The starting design was an 86-residue helical minibinder directed at eukaryotic translation initiation factor eIF1. All structures and binding outcomes described here were predicted by computation, and none was measured.

Target sequence: MSIQNLNTFDPFADAIKSSEDDVQDGLVHVRIQQRNGRKTLTTVQGLSSEYDLKKIVRACKKEFACNGTVVEHPEYGEVLQLQGDQRENICQWLTKSGLVKPEQLKVHGF

Starting binder sequence: GRKEIYREIIKEKRESVKKIEKEDEEEANLILLEMMFNIADYGIDIEVDFKDLEKYVGKPISKMSKKEVFIKQLELAIKKIKKLMQ

Here is the predicted structure of the unmutated complex.
Amino acid sequence: MSIQNLNTFDPFADAIKSSEDDVQDGLVHVRIQQRNGRKTLTTVQGLSSEYDLKKIVRACKKEFACNGTVVEHPEYGEVLQLQGDQRENICQWLTKSGLVKPEQLKVHGF
Amino acid sequence: GRKEIYREIIKEKRESVKKIEKEDEEEANLILLEMMFNIADYGIDIEVDFKDLEKYVGKPISKMSKKEVFIKQLELAIKKIKKLMQ
């Protein structure tokens, strides 16, 4: 019985499943920027540089009926900006389009 | 008209440069992101990419602090808006 329980002492199997920590490398951060007396903005950082974020912004502007743009950031790379609180909308859009897995999304500001 | 709107935006962006110099990096980041979005929100079609920025500054981004990059991004944006006023 104890030898049959080697799986209960196999931290390697758990580490392998946890080592799909590729989630860390692929995290897409969705934030809201809201300052008193200023417009609310939604920012998205960590999207792969292989994606054409200008096309993504254009699609989001039409679908969400909001303004948007892309800004280059020295640490985060290209940052997608959307007018208003679009956190739910952009998360749904990115996952439905297949660009980002749900486990890769981290939504801030709740 | 449009020239008056551009002048107002340029003034706001110059004031934001001064704020970035005084603020910590976290607040400076928020200021940059807000100010770059405001250009698009006014319907002004300019781009400030890092290749243009490096040419404008005369050195690579890797030789710049984050706040220096933010300041130069806003300065280049101002320059491009002024060109649209021509």

The binder's second helix lay across the target's strands, with Met36 against target Val71 and Phe37 against a patch including target Leu41, Gln81 and Gln83. Binder Glu27, Glu34 and Asp41 paired with a basic target loop carrying Arg35, Arg38 and Lys39. The third and fourth helices met target Glu72 to Glu75. Each variant was compared with the reference, the best design up to that point.

## Variant 1

With Asn29 changed to Tyr and Glu34 to Trp, the binder was predicted to perform better than the start. Position 29 exchanged a hydrogen bond to target His73 for packing against His73 and Tyr76. Position 34 gave up its salt bridges and spread along the target's basic loop. Added aromatic surface probably helped, although neither change was isolated. Both were carried forward.

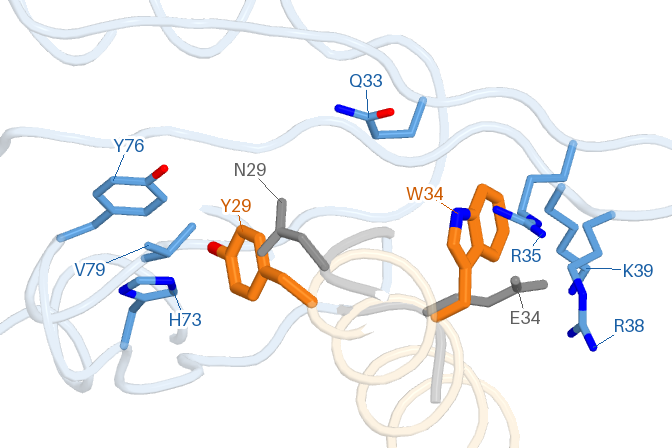
Asn29 to Tyr and Glu34 to Trp near target Arg35, Arg38, His73 and Tyr76, with old side chains gray, new ones orange and target residues blue. In every panel, a dashed line is a polar contact in that particular model; the discussion ignores those that don't recur across predictions.

## Variant 2

In the model, Met36 to Gln with Glu47 to Arg left binding far worse. Gln36 still touched target Val71, but Arg47 lost the salt bridge to target Lys54. A polar group beside valine, a positive charge facing lysine, or both could have been responsible.

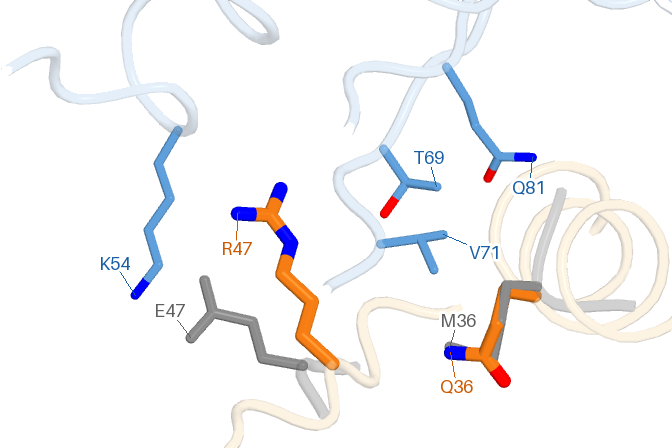
Met36 to Gln and Glu47 to Arg near target Lys54, Thr69 and Val71.

## Variant 3

The Tyr29 to Trp form was predicted to outperform the reference, and replaced it. The larger ring retained target His73 and Tyr76 while reaching Val71, Glu72 and Val79, probably covering this partly nonpolar surface more completely.

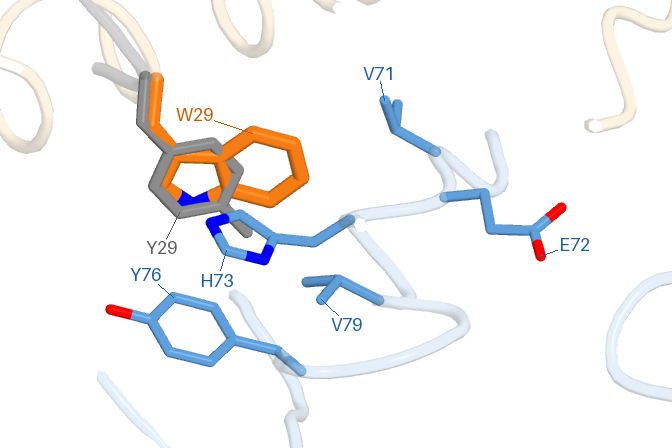
Tyr29 to Trp among target Val71, His73, Tyr76 and Val79.

## Variant 4

Trp29 to Ser with Ile31 to Gln rendered the binder far weaker in the prediction. Neither new side chain held a lasting target contact. Because Ile31 had only grazed target Arg35, loss of the tryptophan's broad packing seemed the likelier cause.

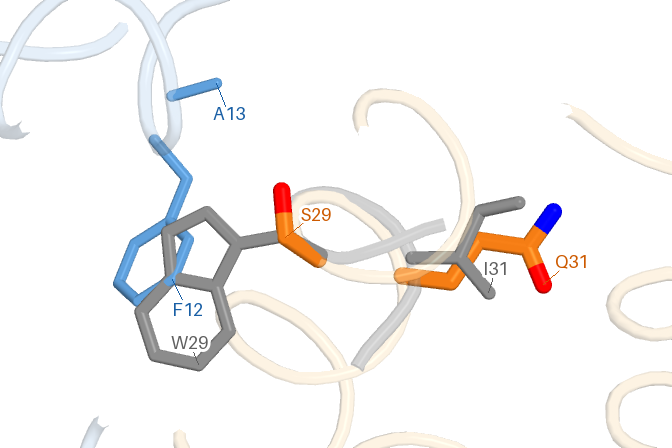
Trp29 to Ser and Ile31 to Gln, with target Phe12 and Ala13 and the old binder overlaid on the new pose.

## Variant 5

The complex with the Val69 to Tyr variant was modelled as far less tight. Valine had lightly touched target Pro74, whereas tyrosine packed there and hydrogen-bonded to the Glu72 backbone. However, binder Gln73 lost its bond to that backbone and binder Phe70 left Pro74, suggesting that the ring displaced its neighbours.

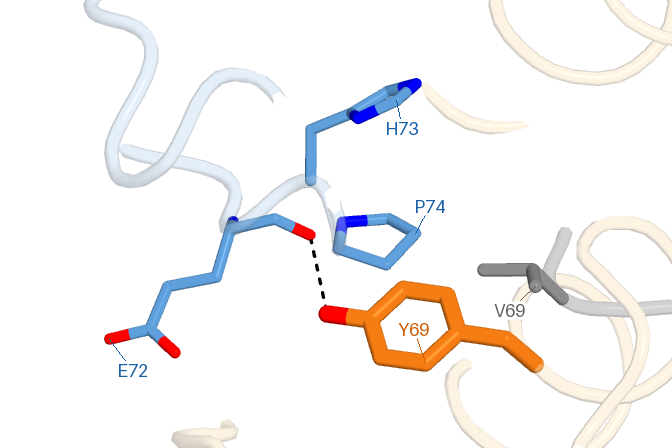
Val69 to Tyr beside target Glu72, His73 and Pro74.

## Variant 6

Asp49 to Ala signalled a large loss of predicted affinity, and the binder could not be placed reliably. This loop aspartate had only brushed target Glu72, so its contacts did not explain the result.

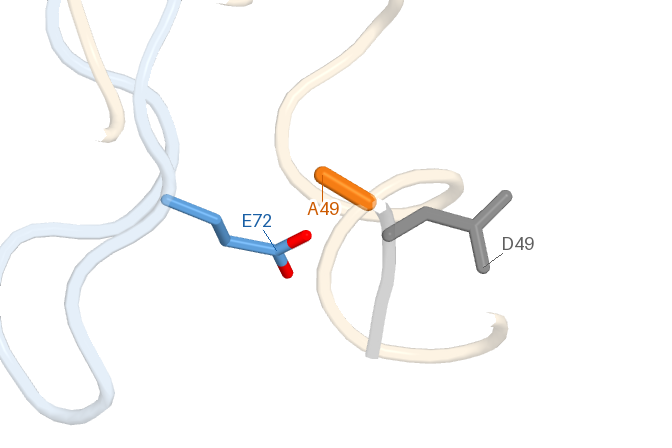
Asp49 to Ala near target Glu72, overlaid on the earlier pose.

## Variant 7

The Phe37 to Gln variant was predicted to perform better, and became the reference. Glutamine kept the packing against target Leu41 and Gln83, gave up Asn67, and hydrogen-bonded to Gln81. A smaller, neutral side chain apparently suited this largely polar patch better than a bulky ring.

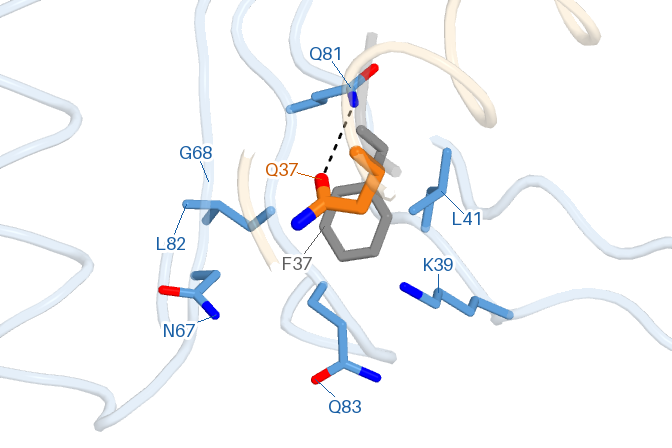
Phe37 to Gln among target Leu41, Asn67, Gln81 and Gln83.

## Variant 8

In the model, Leu30 to Gln with Asn38 to Tyr left binding worse. Position 30 traded packing against target Gln33 for a hydrogen bond and touched Arg35, while position 38 lost its hydrogen bond to target Lys39. Binder Phe50 also lost its backbone bond to target Glu72. The new contacts apparently did not repay these losses.

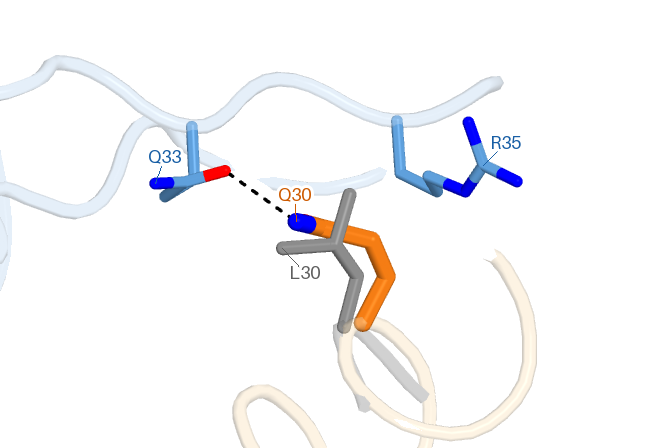
Leu30 to Gln beside target Gln33 and Arg35.

## Variant 9

The form combining Trp29 to Phe and Gln37 to Glu was computed to perform far worse. The smaller ring no longer reached target Glu72 or Tyr76, and Glu37 hydrogen-bonded to target Gln83 instead of Gln81. Reduced coverage or a charge beside nonpolar target Leu41 might each have contributed.

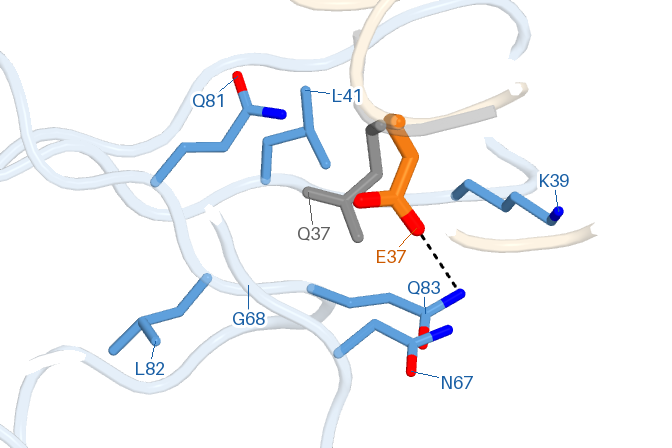
Gln37 to Glu among target Leu41, Gln81 and Gln83.

## Variant 10

Glu26 to Gln with Glu47 to Asp was expected to make the binder far weaker, and no dependable pose emerged. In the reference, Glu26 hydrogen-bonded to target Tyr76 and Glu47 paired with target Lys54. Although conservative, the changes removed a charge and shortened a side chain, either of which might have mattered.

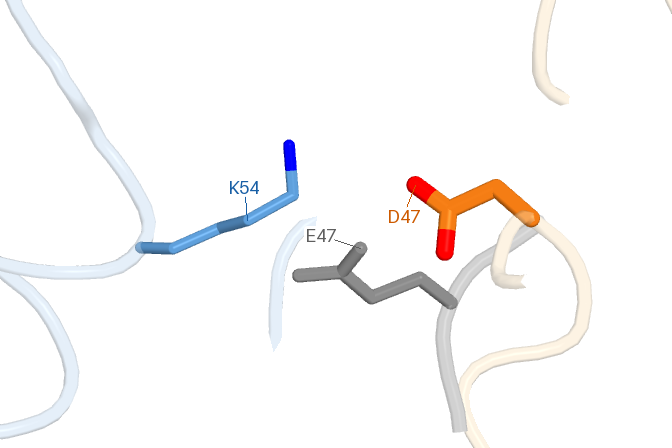
Glu47 to Asp near target Lys54, overlaid on the earlier pose.

## Variant 11

With Met36 changed to Thr and Gln73 to Asn, the modelled complex was far less tight. Thr36 still met target Val71, but the shorter Asn73 lost the hydrogen bond to the target's Glu72 backbone. Both new residues also favor helices less, offering a second possible explanation.

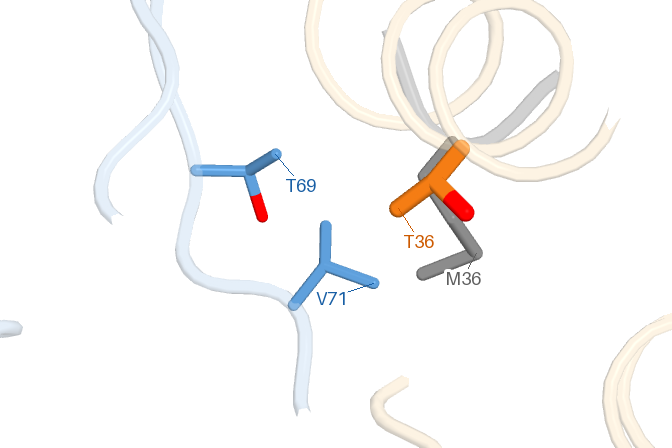
Met36 to Thr beside target Thr69 and Val71.

## Variant 12

Gln37 to Lys brought a large drop in predicted affinity. The binder shifted, and position 37 left target Leu41, Gln81 and Gln83 for a glancing contact with Pro11. Both binder tryptophans lost some packing. The patch, which lay near target Lys39, seemed poorly suited to a long, positive side chain.

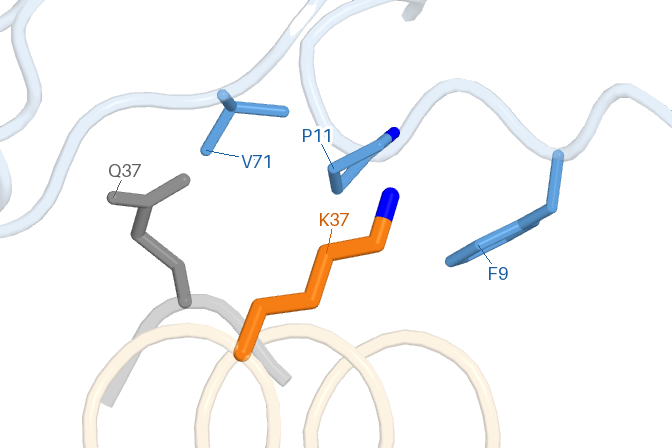
Gln37 to Lys, with target Phe9, Pro11 and Val71 and the old binder overlaid on the new pose.

## Variant 13

The Ala40 to Leu variant was predicted to perform worse. Alanine had scarcely met target Asn67 and Gly68, whereas leucine packed against both and Thr69, adding a backbone hydrogen bond to Asn67. These gains did not explain the decline, though the site may have had little room for bulk.

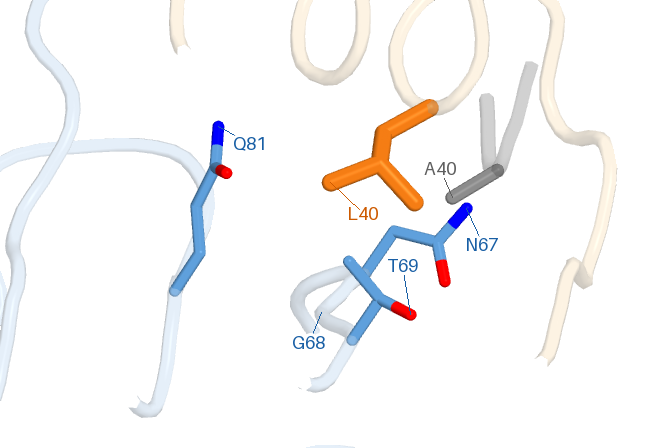
Ala40 to Leu beside target Asn67, Gly68 and Thr69.

## Variant 14

In the model, Trp34 to Asp left binding about the same. Aspartate replaced broad packing and a hydrogen bond to the target's Lys39 backbone with salt bridges to Arg35 and Arg38. Arginine offers both a flat surface and a charge, which may explain why either partner served. The reference kept Trp34.

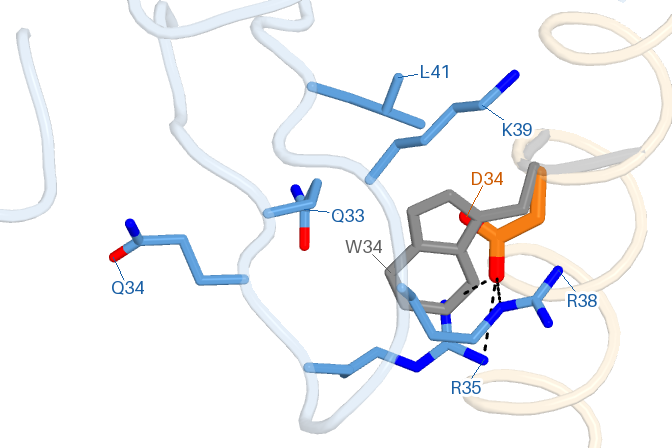
Trp34 to Asp among target Arg35, Arg38 and Lys39.

## Variant 15

The form carrying Asp41 to Leu and Phe50 to Val was computed to perform far worse. Leu41 lost the salt bridge to target Lys39 and the hydrogen bond to Asn67. Val50 still touched target Glu72 but lost the backbone bond there, along with packing against His73 and Pro74. Either site could have accounted for the decline.

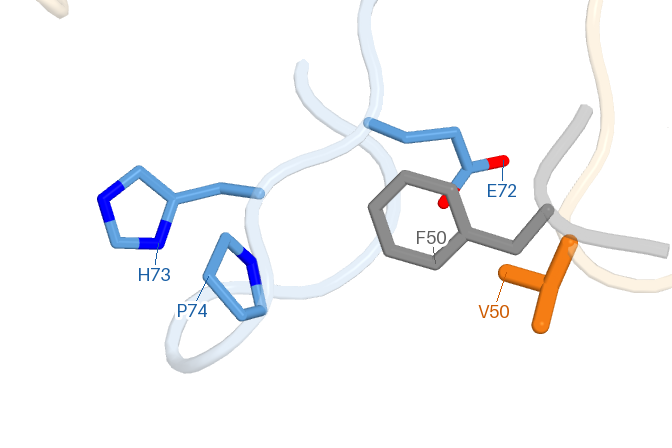
Phe50 to Val beside target Glu72, His73 and Pro74.

## Variant 16

Leu33 to Phe rendered the binder far weaker in the prediction. The ring kept target Val71 and Gln81 and added Phe12, Leu41, Thr43 and Val79. Meanwhile, binder Leu30 and Gln37 lost their packing against target Gln33 and Gln83, respectively. Extra bulk may have disturbed the fit along the helix.

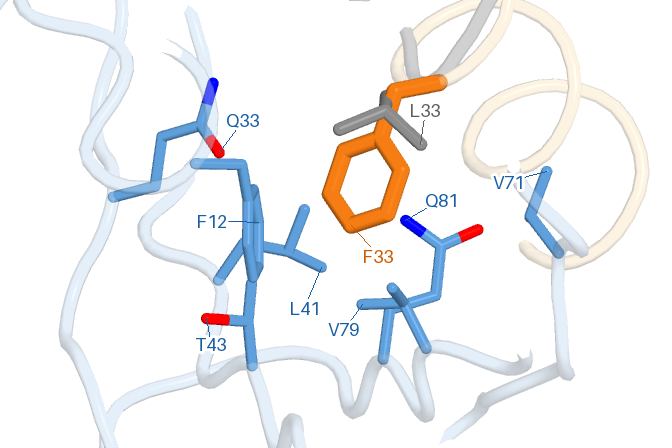
Leu33 to Phe, with target Phe12, Leu41, Val71 and Gln81 and the old binder overlaid on the new pose.

## Variant 17

The complex with the Gln37 to Val variant was modelled as about as tight as the reference, which kept Gln37. Valine packed against target Leu41 without hydrogen-bonding to Gln81. Modest size and neutrality therefore seemed more important here than that bond.

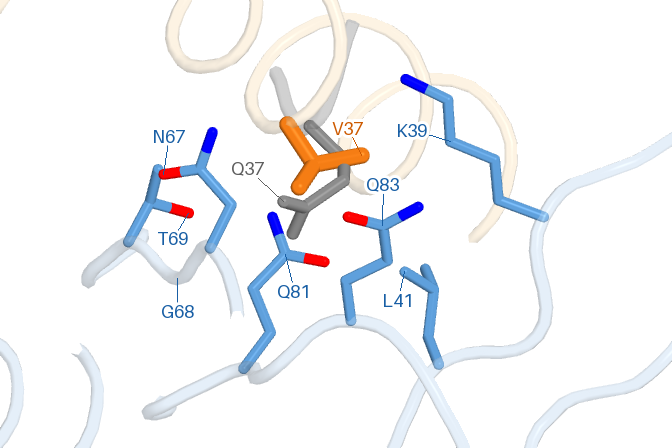
Gln37 to Val among target Leu41, Gln81 and Gln83.

## Variant 18

Phe50 to Asp signalled a large loss of computed affinity, with no trustworthy pose. Phenylalanine had covered target Glu72, His73 and Pro74. Aspartate probably could not replace that packing and might have been repelled by Glu72.

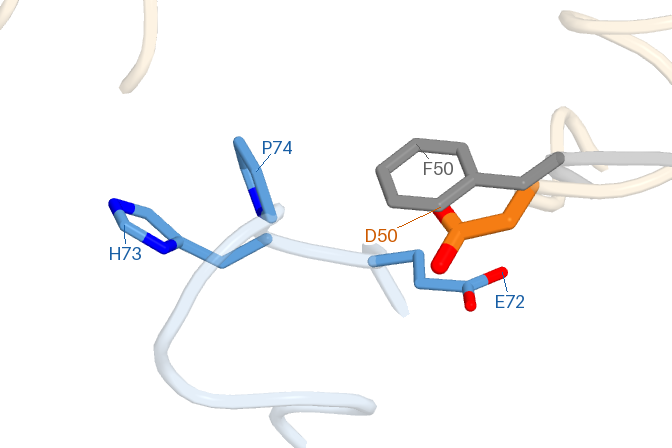
Phe50 to Asp near target Glu72, His73 and Pro74, overlaid on the earlier pose.

## Variant 19

The Glu27 to Ile variant was predicted to perform far worse, and its placement was uncertain. Glutamate had formed a salt bridge with target Arg35. Isoleucine could not do so, suggesting that this charge pair helped to anchor the helix.

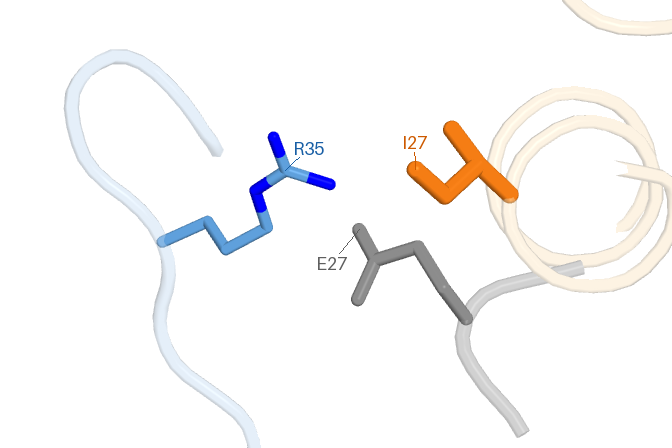
Glu27 to Ile near target Arg35, overlaid on the earlier pose.

## What the predictions favored

Variant 7 was the best design, with a confidently modelled interface and far better predicted binding than the start. Its net changes were Asn29 to Trp, Glu34 to Trp and Phe37 to Gln.

Final binder sequence: GRKEIYREIIKEKRESVKKIEKEDEEEAWLILLWMMQNIADYGIDIEVDFKDLEKYVGKPISKMSKKEVFIKQLELAIKKIKKLMQ

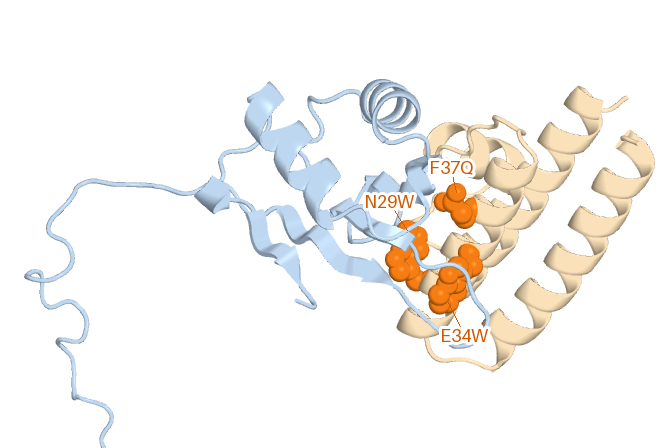
The final complex, with the target pale blue, the binder pale orange and side chains differing from the start as orange spheres.

The predictions favored a second helix with tryptophan at 29, covering the target surface around Val71 and Tyr76, and leucine at 33. Position 37 did best with a modest, neutral residue such as Gln or Val against target Leu41. Facing the target's basic loop, they favored glutamate at 27 and either Trp or Asp at 34. Beyond this helix, they favored keeping binder Phe50 against target Glu72 to Pro74, and binder Asp49 for reasons that remained unclear. Paired changes gave less direct support to binder Glu26, Asp41, Glu47 and Gln73 as polar partners.

The predictions argued against removing the binder's acidic anchors, placing lysine or possibly any charge at 37, and adding bulk at 33, 40 or 69, where larger side chains touched more of the target yet lowered predicted binding.